Biochemist: The target is a BrnT family toxin from Alphaproteobacteria, or possibly one domain of it. The site spans a helical patch, neighbouring strands and a loop.

The target sequence is: MARCGEVFDGATITIVDDRPDYGEVRNISIGHLDGRMVVVVWTPRGAARRIISMRKANDREQAFYSPRFR

The starting 80-residue minibinder is: SRRAGYRRLARRAKAILERADRMSREELLRAAEAFFRSLARVDGDPGDFGLDDDMRSLMRNRRNIPKILSYAVSYIEANA

Predicted starting complex, target first:
């Protein structure tokens, strides 16, 4: 989690995740860390981002989103 | 062919995107869901409908639908 902010130094795409079972609005950002596509869930905290989770994009996500980063 | 199917789908997604501001939320959601069902069929993987639980949930926020459709157009054009 210490390196999650580096994802936002490069290109990202962001989708709002307001599913009712969370009790809060979250953002899903897709970007890259060390050249690997990652999915970051976060919520705003003032001017900063509170990172909830980060994981590698699965094969379907990579195929679907990669053209957006070319 | 798959390529022809992709081209038809790209045109359909673009038409939805052009009209999105004039569609009700329900109309837009139904159009997007139908589009992704067709995309899954053209991809040739019946188990991969492009409408997993996460995607359906994200599309309940109508502001996400044009974003997700535009990403799908980029995907289609890269694979057509």
């Amino acid at each position: 989690m210490a390196r999650c902010g580096e994802v936002f130094d490069g290109a990202t795409i962001t989708i709002v995740d307001d599913r009712p079972d969370y009790g809060e609005v979250r953002n899903i950002s897709i970007g890259h860390l060390d050249g690997r596509m990652v999915v970051v869930v976060w919520t705003p905290r003032g001017a900063a981002r509170r990172i909830i989770s980060m994981r590698k994009a699965n094969d379907r996500e990579q195929a679907f989103y990669s053209p957006r980063f070319r | 062919s798959r390529r022809a199917g992709y081209r038809r789908l790209a045109r359909r997604a673009k038409a939805i995107l052009e009209r999105a501001d004039r569609m009700s939320r329900e109309e837009l959601l139904r159009a997007a869901e139908a589009f992704f069902r067709s995309l899954a069929r053209v991809d040739g993987d019946p188990g991969d409908f492009g409408l997993d639980d996460d995607m359906r949930s994200l599309m309940r926020n109508r502001r996400n639908i044009p974003k997700i459709l535009s990403y799908a157009v980029s995907y289609i054009e890269a694979n057509a």

Structural biologist: Every structure and binding change here is computed, not measured. Each step makes replacements in the reference, the best binder so far, and is compared with it.

Biochemist: Is predicted binding lower or higher after D to E at position 54 and Y to W at position 75?

Structural biologist: Much lower. Binder E54 keeps the salt bridge to target R19, while W75 touches target F64 but loses A63. The larger ring may fit poorly, though neither replacement is tested alone.

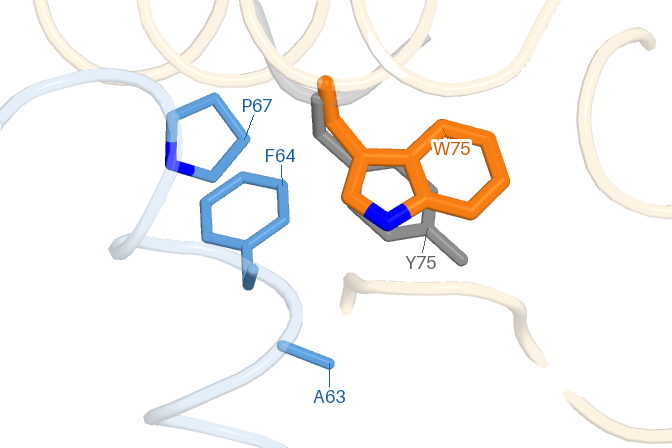
Y to W at position 75, with the old side chain gray, the new orange, and target A63, F64 and P67 blue. Only one of the repeated predictions is pictured each time, with dashes for its possible hydrogen bonds; the text follows the consensus of the predictions, so the two can differ.

Biochemist: Do S to W at position 57 and Y to L at position 75 disrupt association?

Structural biologist: Yes, predicted association is severely disrupted. Binder S57 originally rests against target R19, and Y75 against target A63 and F64. The variant cannot be placed reliably, so its contacts are unknown.

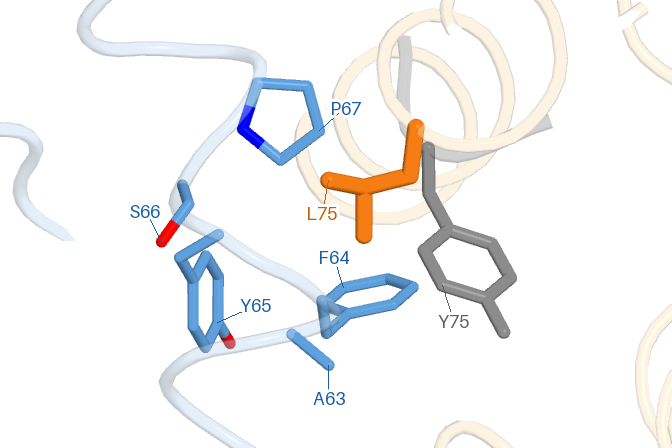
Y to L at position 75, overlaid on the reference pose near target A63, F64 and P67.

Biochemist: With N to H at position 61 and N to F at position 64, is modelled binding stronger or weaker?

Structural biologist: Far weaker, with no trustworthy pose. The binder's asparagines hydrogen-bond to target D18 and the V16 backbone, respectively. Bulkier rings may not reproduce that geometry.

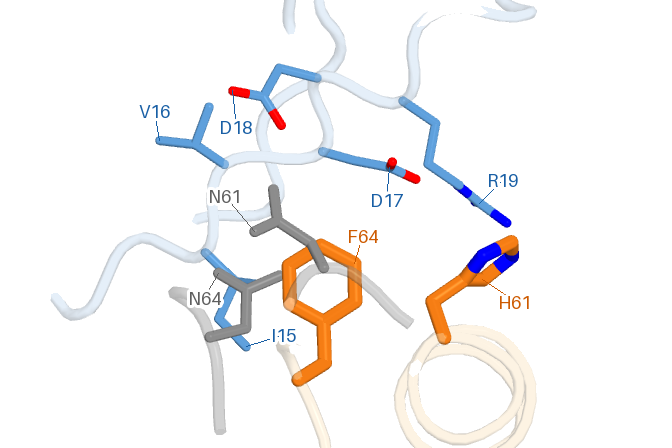
N to H at position 61 and N to F at position 64, near target I15, V16 and D18.

Biochemist: Is binding gained or reduced with N to K at position 61 and A to W at position 78?

Structural biologist: Reduced, in the prediction. Binder K61 trades a hydrogen bond for a salt bridge with target D18, and W78 keeps target P67 while adding R70. These plausible contacts don't explain the loss.

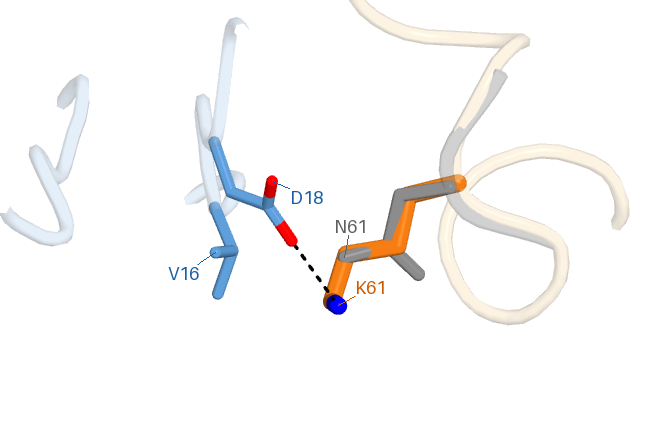
N to K at position 61, beside target V16 and D18.

Biochemist: Do D to S at position 52 and Y to L at position 75 undermine what the reference does well?

Structural biologist: Yes, predicted binding falls sharply, and the pose is uncertain. Binder D52 only grazes target R60. Leucine at 75 recurs in a large loss, suggesting that tyrosine's packing matters.

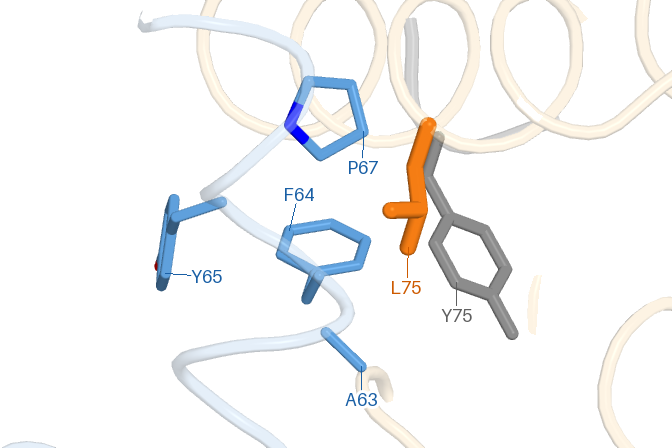
Y to L at position 75, superimposed on the reference pose by target A63, F64, Y65 and P67.

Biochemist: Is computed binding lower or higher after F to A at position 36 and Y to W at position 71?

Structural biologist: Lower. Binder A36 loses target F64, while W71 keeps tyrosine's partners. Binder L51 and I68 pick up target F64 and I15, respectively, apparently without compensating.

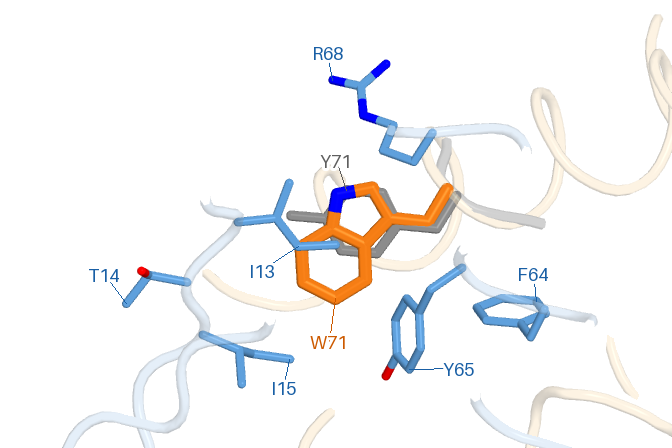
Y to W at position 71, among target I13, I15, F64, Y65 and R68.

Biochemist: Do F to I at position 36 and S to E at position 70 disrupt association?

Structural biologist: Yes, modelled association suffers. Binder position 70 only brushes target R68 either way. I36 loses phenylalanine's contact with target F64, the likelier cause.

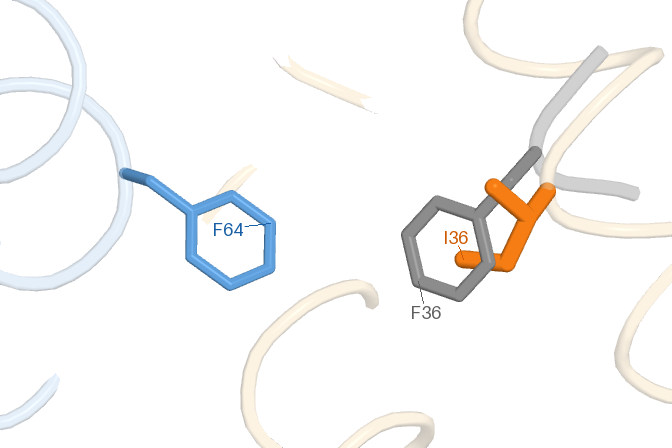
F to I at position 36, with target F64.

Biochemist: For F to D at position 36 and D to E at position 48, is expected binding stronger or weaker?

Structural biologist: Much weaker. Binder D36 and D43 take over salt bridging to target R60 from position 48. The binder shifts, gaining target R55 but losing contacts at R19 and D18. A charge replacing the ring beside target F64 may drive that shift.

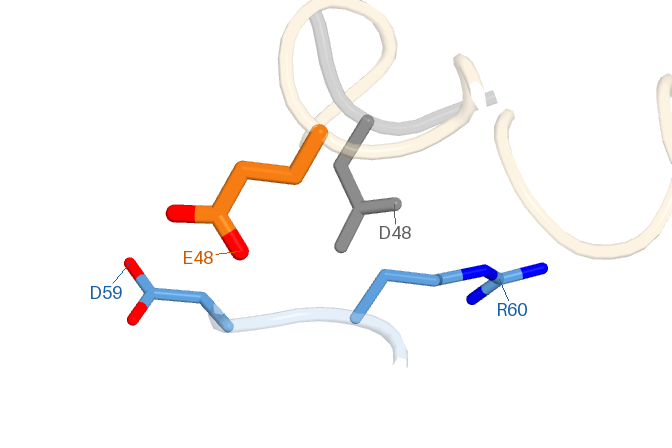
D to E at position 48 near target D59 and R60, with the old binder overlaid on the new pose.

Biochemist: Is predicted binding gained or reduced with P to M at position 46 and S to E at position 74?

Structural biologist: Gained, greatly, and this becomes the reference. Where proline has no stable contact, binder M46 lies against target R60, A63 and F64. Binder E74 turns a hydrogen bond to target R68 into a salt bridge, and binder F49 gains target E61. Both added packing and charge pairing could contribute.

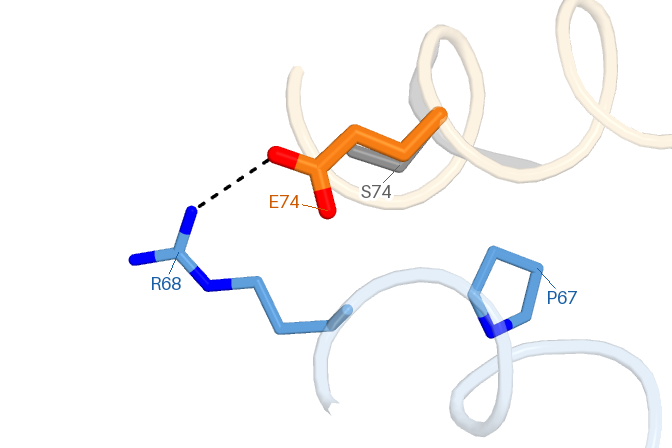
S to E at position 74, beside target P67 and R68.

Biochemist: Do M to G at position 46 and F to W at position 49 undermine the new reference?

Structural biologist: Yes, severely, in the prediction. Binder G46 loses methionine's packing, and W49 loses phenylalanine's hold on target R60, E61 and F64. Glycine has no side chain to offer, and tryptophan may be too large.

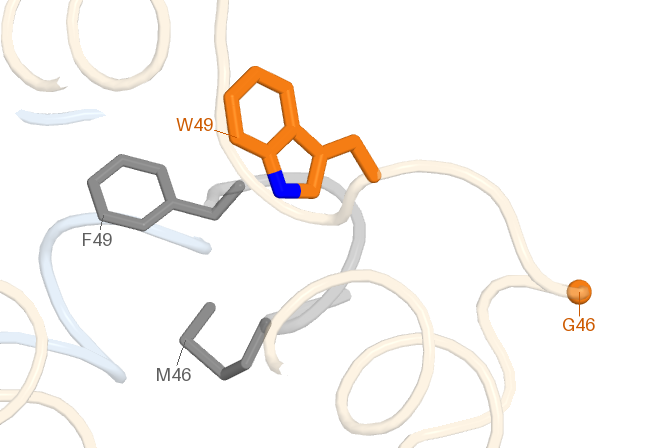
M to G at position 46 and F to W at position 49, with the old binder overlaid on the new pose and no target residue close enough to draw.

Biochemist: Is modelled binding lower or higher after P to E at position 66 and Y to L at position 71?

Structural biologist: Neither; essentially the same, so the reference stays. Binder position 66 has no lasting contact either way. L71 loses target I15 but keeps I13, F64, Y65 and R68, suggesting the ring is dispensable.

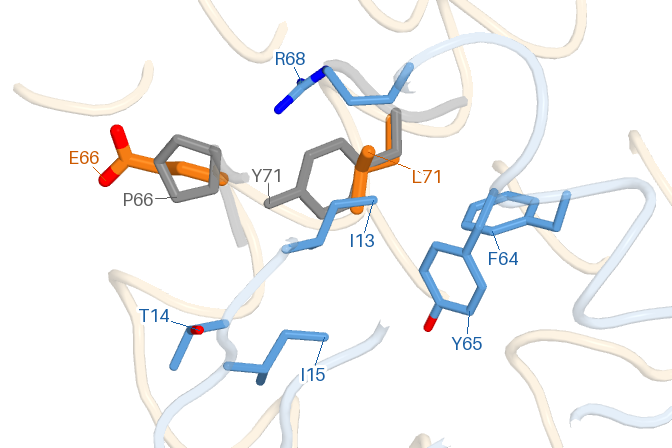
P to E at position 66 and Y to L at position 71, with target I13, I15, F64 and Y65.

Biochemist: Do N to V at position 64 and Y to F at position 75 disrupt association?

Structural biologist: Yes, predicted association is disrupted. Binder V64 still touches target I15, but its side chain cannot hydrogen-bond to the V16 backbone. Binder K67 also loses target T14. These losses may outweigh F75's added contact with target F64.

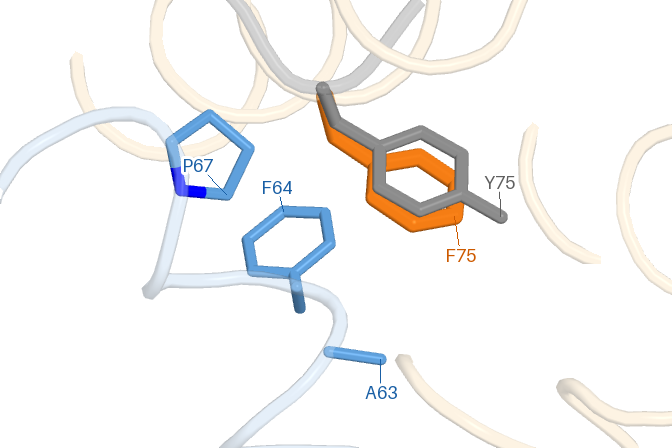
Y to F at position 75, near target A63, F64 and P67.

Biochemist: With V to Y at position 73 and E to D at position 74, is computed binding stronger or weaker?

Structural biologist: Neither; about equal, and they aren't kept. Binder position 73 stays off the interface. D74 loses packing against target R68 but keeps the salt bridge, so charge may matter more than length.

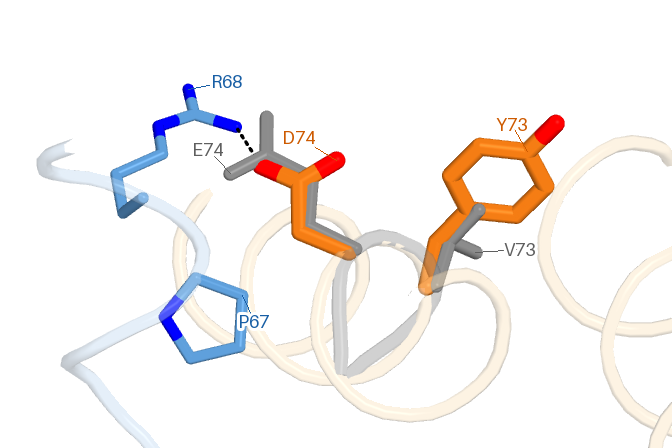
V to Y at position 73 and E to D at position 74, with target P67 and R68.

Biochemist: Is expected binding gained or reduced with F to Y at position 49 and K to T at position 67?

Structural biologist: Reduced. Binder Y49 keeps phenylalanine's partners, whereas T67 loses lysine's hydrogen bond to the target's T14 backbone. Threonine is probably too short, though the added hydroxyl at 49 could also cost something.

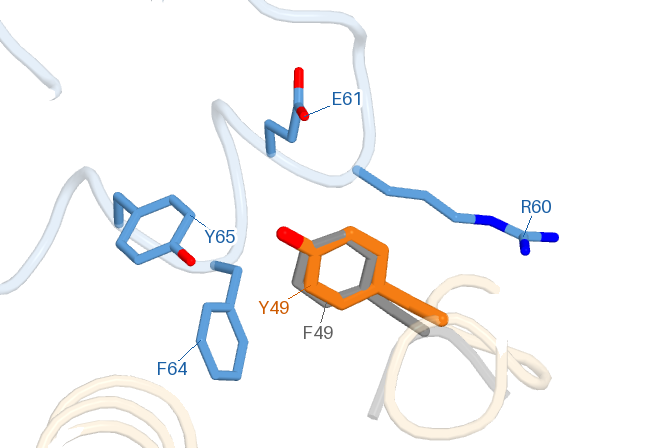
F to Y at position 49, near target R60, E61 and F64.

Biochemist: Do L to M at position 58 and R to L at position 60 of the binder undermine the reference?

Structural biologist: Yes, predicted binding drops steeply. Binder L58 nestles among target I15, D17 and I28, while M58 keeps only I28. Binder position 60 makes no regular contact either way, so leucine's branched shape at 58 seems important.

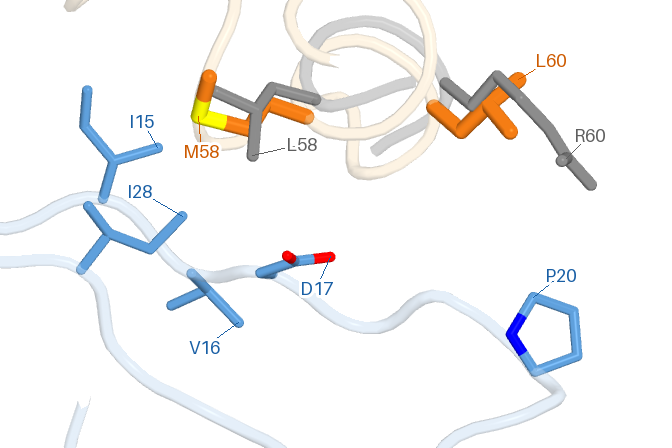
L to M at position 58 and R to L at position 60, with target I15, D17 and I28.

Biochemist: Is modelled binding lower or higher after D to E at position 45 and M to P at position 46?

Structural biologist: Far lower. Binder E45 loses aspartate's salt bridge to target R60, P46 gives up methionine's packing, and binder F49 loses target R60 and E61. This whole binder helix appears to loosen its grip.

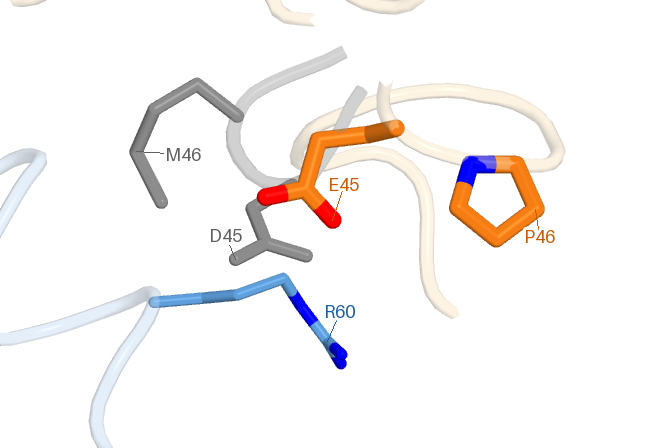
D to E at position 45 and M to P at position 46 near target R60, with the old binder overlaid on the new pose.

Biochemist: Do F to M at position 36 and Y to L at position 71 disrupt association?

Structural biologist: No, predicted association is essentially unaffected, and the reference stays. Binder L71 again loses only target I15. M36 makes no stable contact, but F36 only skims target F64 in this reference, so there may be little to lose.

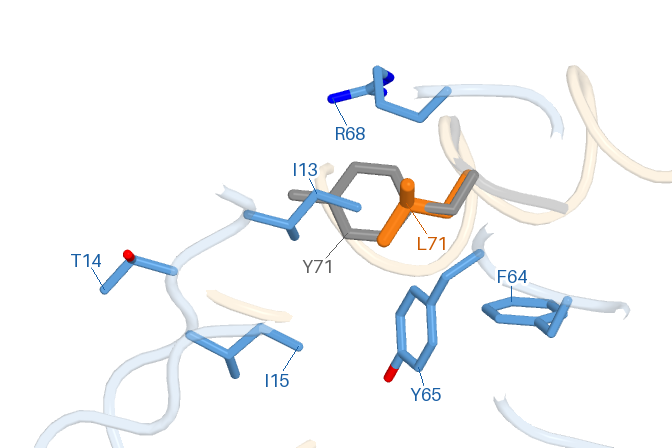
Y to L at position 71, among target I13, I15, F64, Y65 and R68.

Biochemist: For F to E at position 49 and I to W at position 68, is computed binding stronger or weaker?

Structural biologist: Far weaker, without a dependable pose. Binder F49 lies against target F64, which binder I68 just grazes. Glutamate may be repelled by target E61, and tryptophan may crowd the interface.

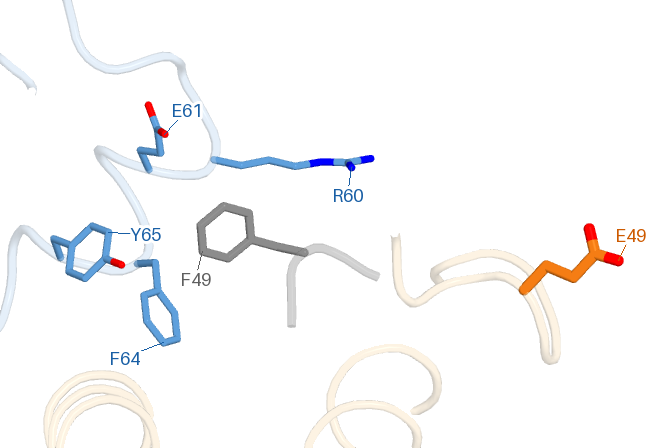
F to E at position 49, overlaid on the reference pose by target R60, E61 and F64.

Biochemist: Is predicted binding gained or reduced with D to E at position 48 and Y to L at position 71?

Structural biologist: Gained, and this becomes the reference. Binder position 48 only brushes target R60 either way, L71 loses target I15, and binder S70 gains a hydrogen bond to target R68. That bond also appears in neutral steps, so the contacts don't explain the gain.

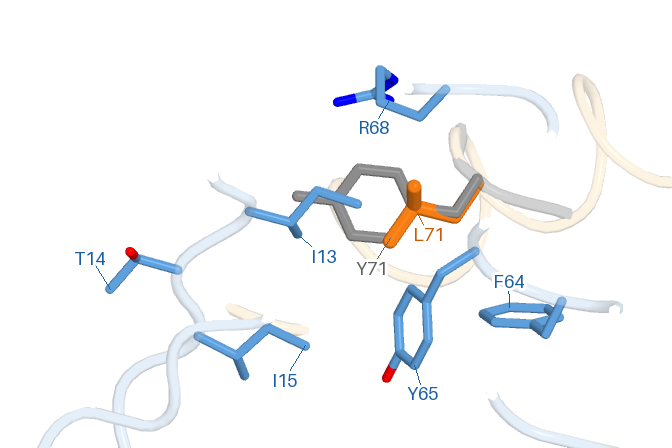
Y to L at position 71, beside target I13, I15, F64, Y65 and R68.

Biochemist: Which design is best overall?

Structural biologist: That one, predicted to bind far better than the start. It carries P to M at position 46, D to E at position 48, Y to L at position 71 and S to E at position 74.

Its sequence is: SRRAGYRRLARRAKAILERADRMSREELLRAAEAFFRSLARVDGDMGEFGLDDDMRSLMRNRRNIPKILSLAVEYIEANA

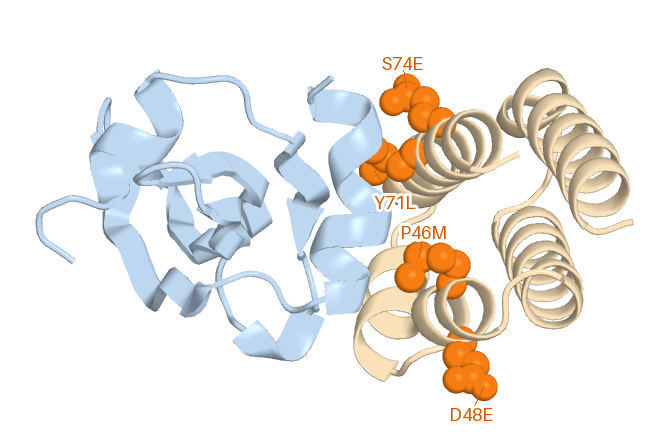
The final complex, target pale blue and binder pale orange, with side chains that differ from the start as orange spheres.

Biochemist: What does this target want from a binder?

Structural biologist: Replacements come in pairs, so individual preferences are inferences. The predictions favor hydrophobic cover around target F64, from binder M46, F49, L71 and A72, with Y75 against target A63. Along the target's strands and loop, they favor a branched leucine at binder position 58 and hydrogen bonds from binder N61, N64 and K67. Acidic residues suit the target's arginines, with binder D45 near R60 and either acid at binder position 74 facing R68.

The predictions tolerate leucine or tyrosine at binder position 71. They disfavor designs with glycine or proline at 46, acids at 36 or 49, tryptophan at 49 or 71, replacements for Y75, or side chains that abandon the hydrogen bonds to the target's backbone.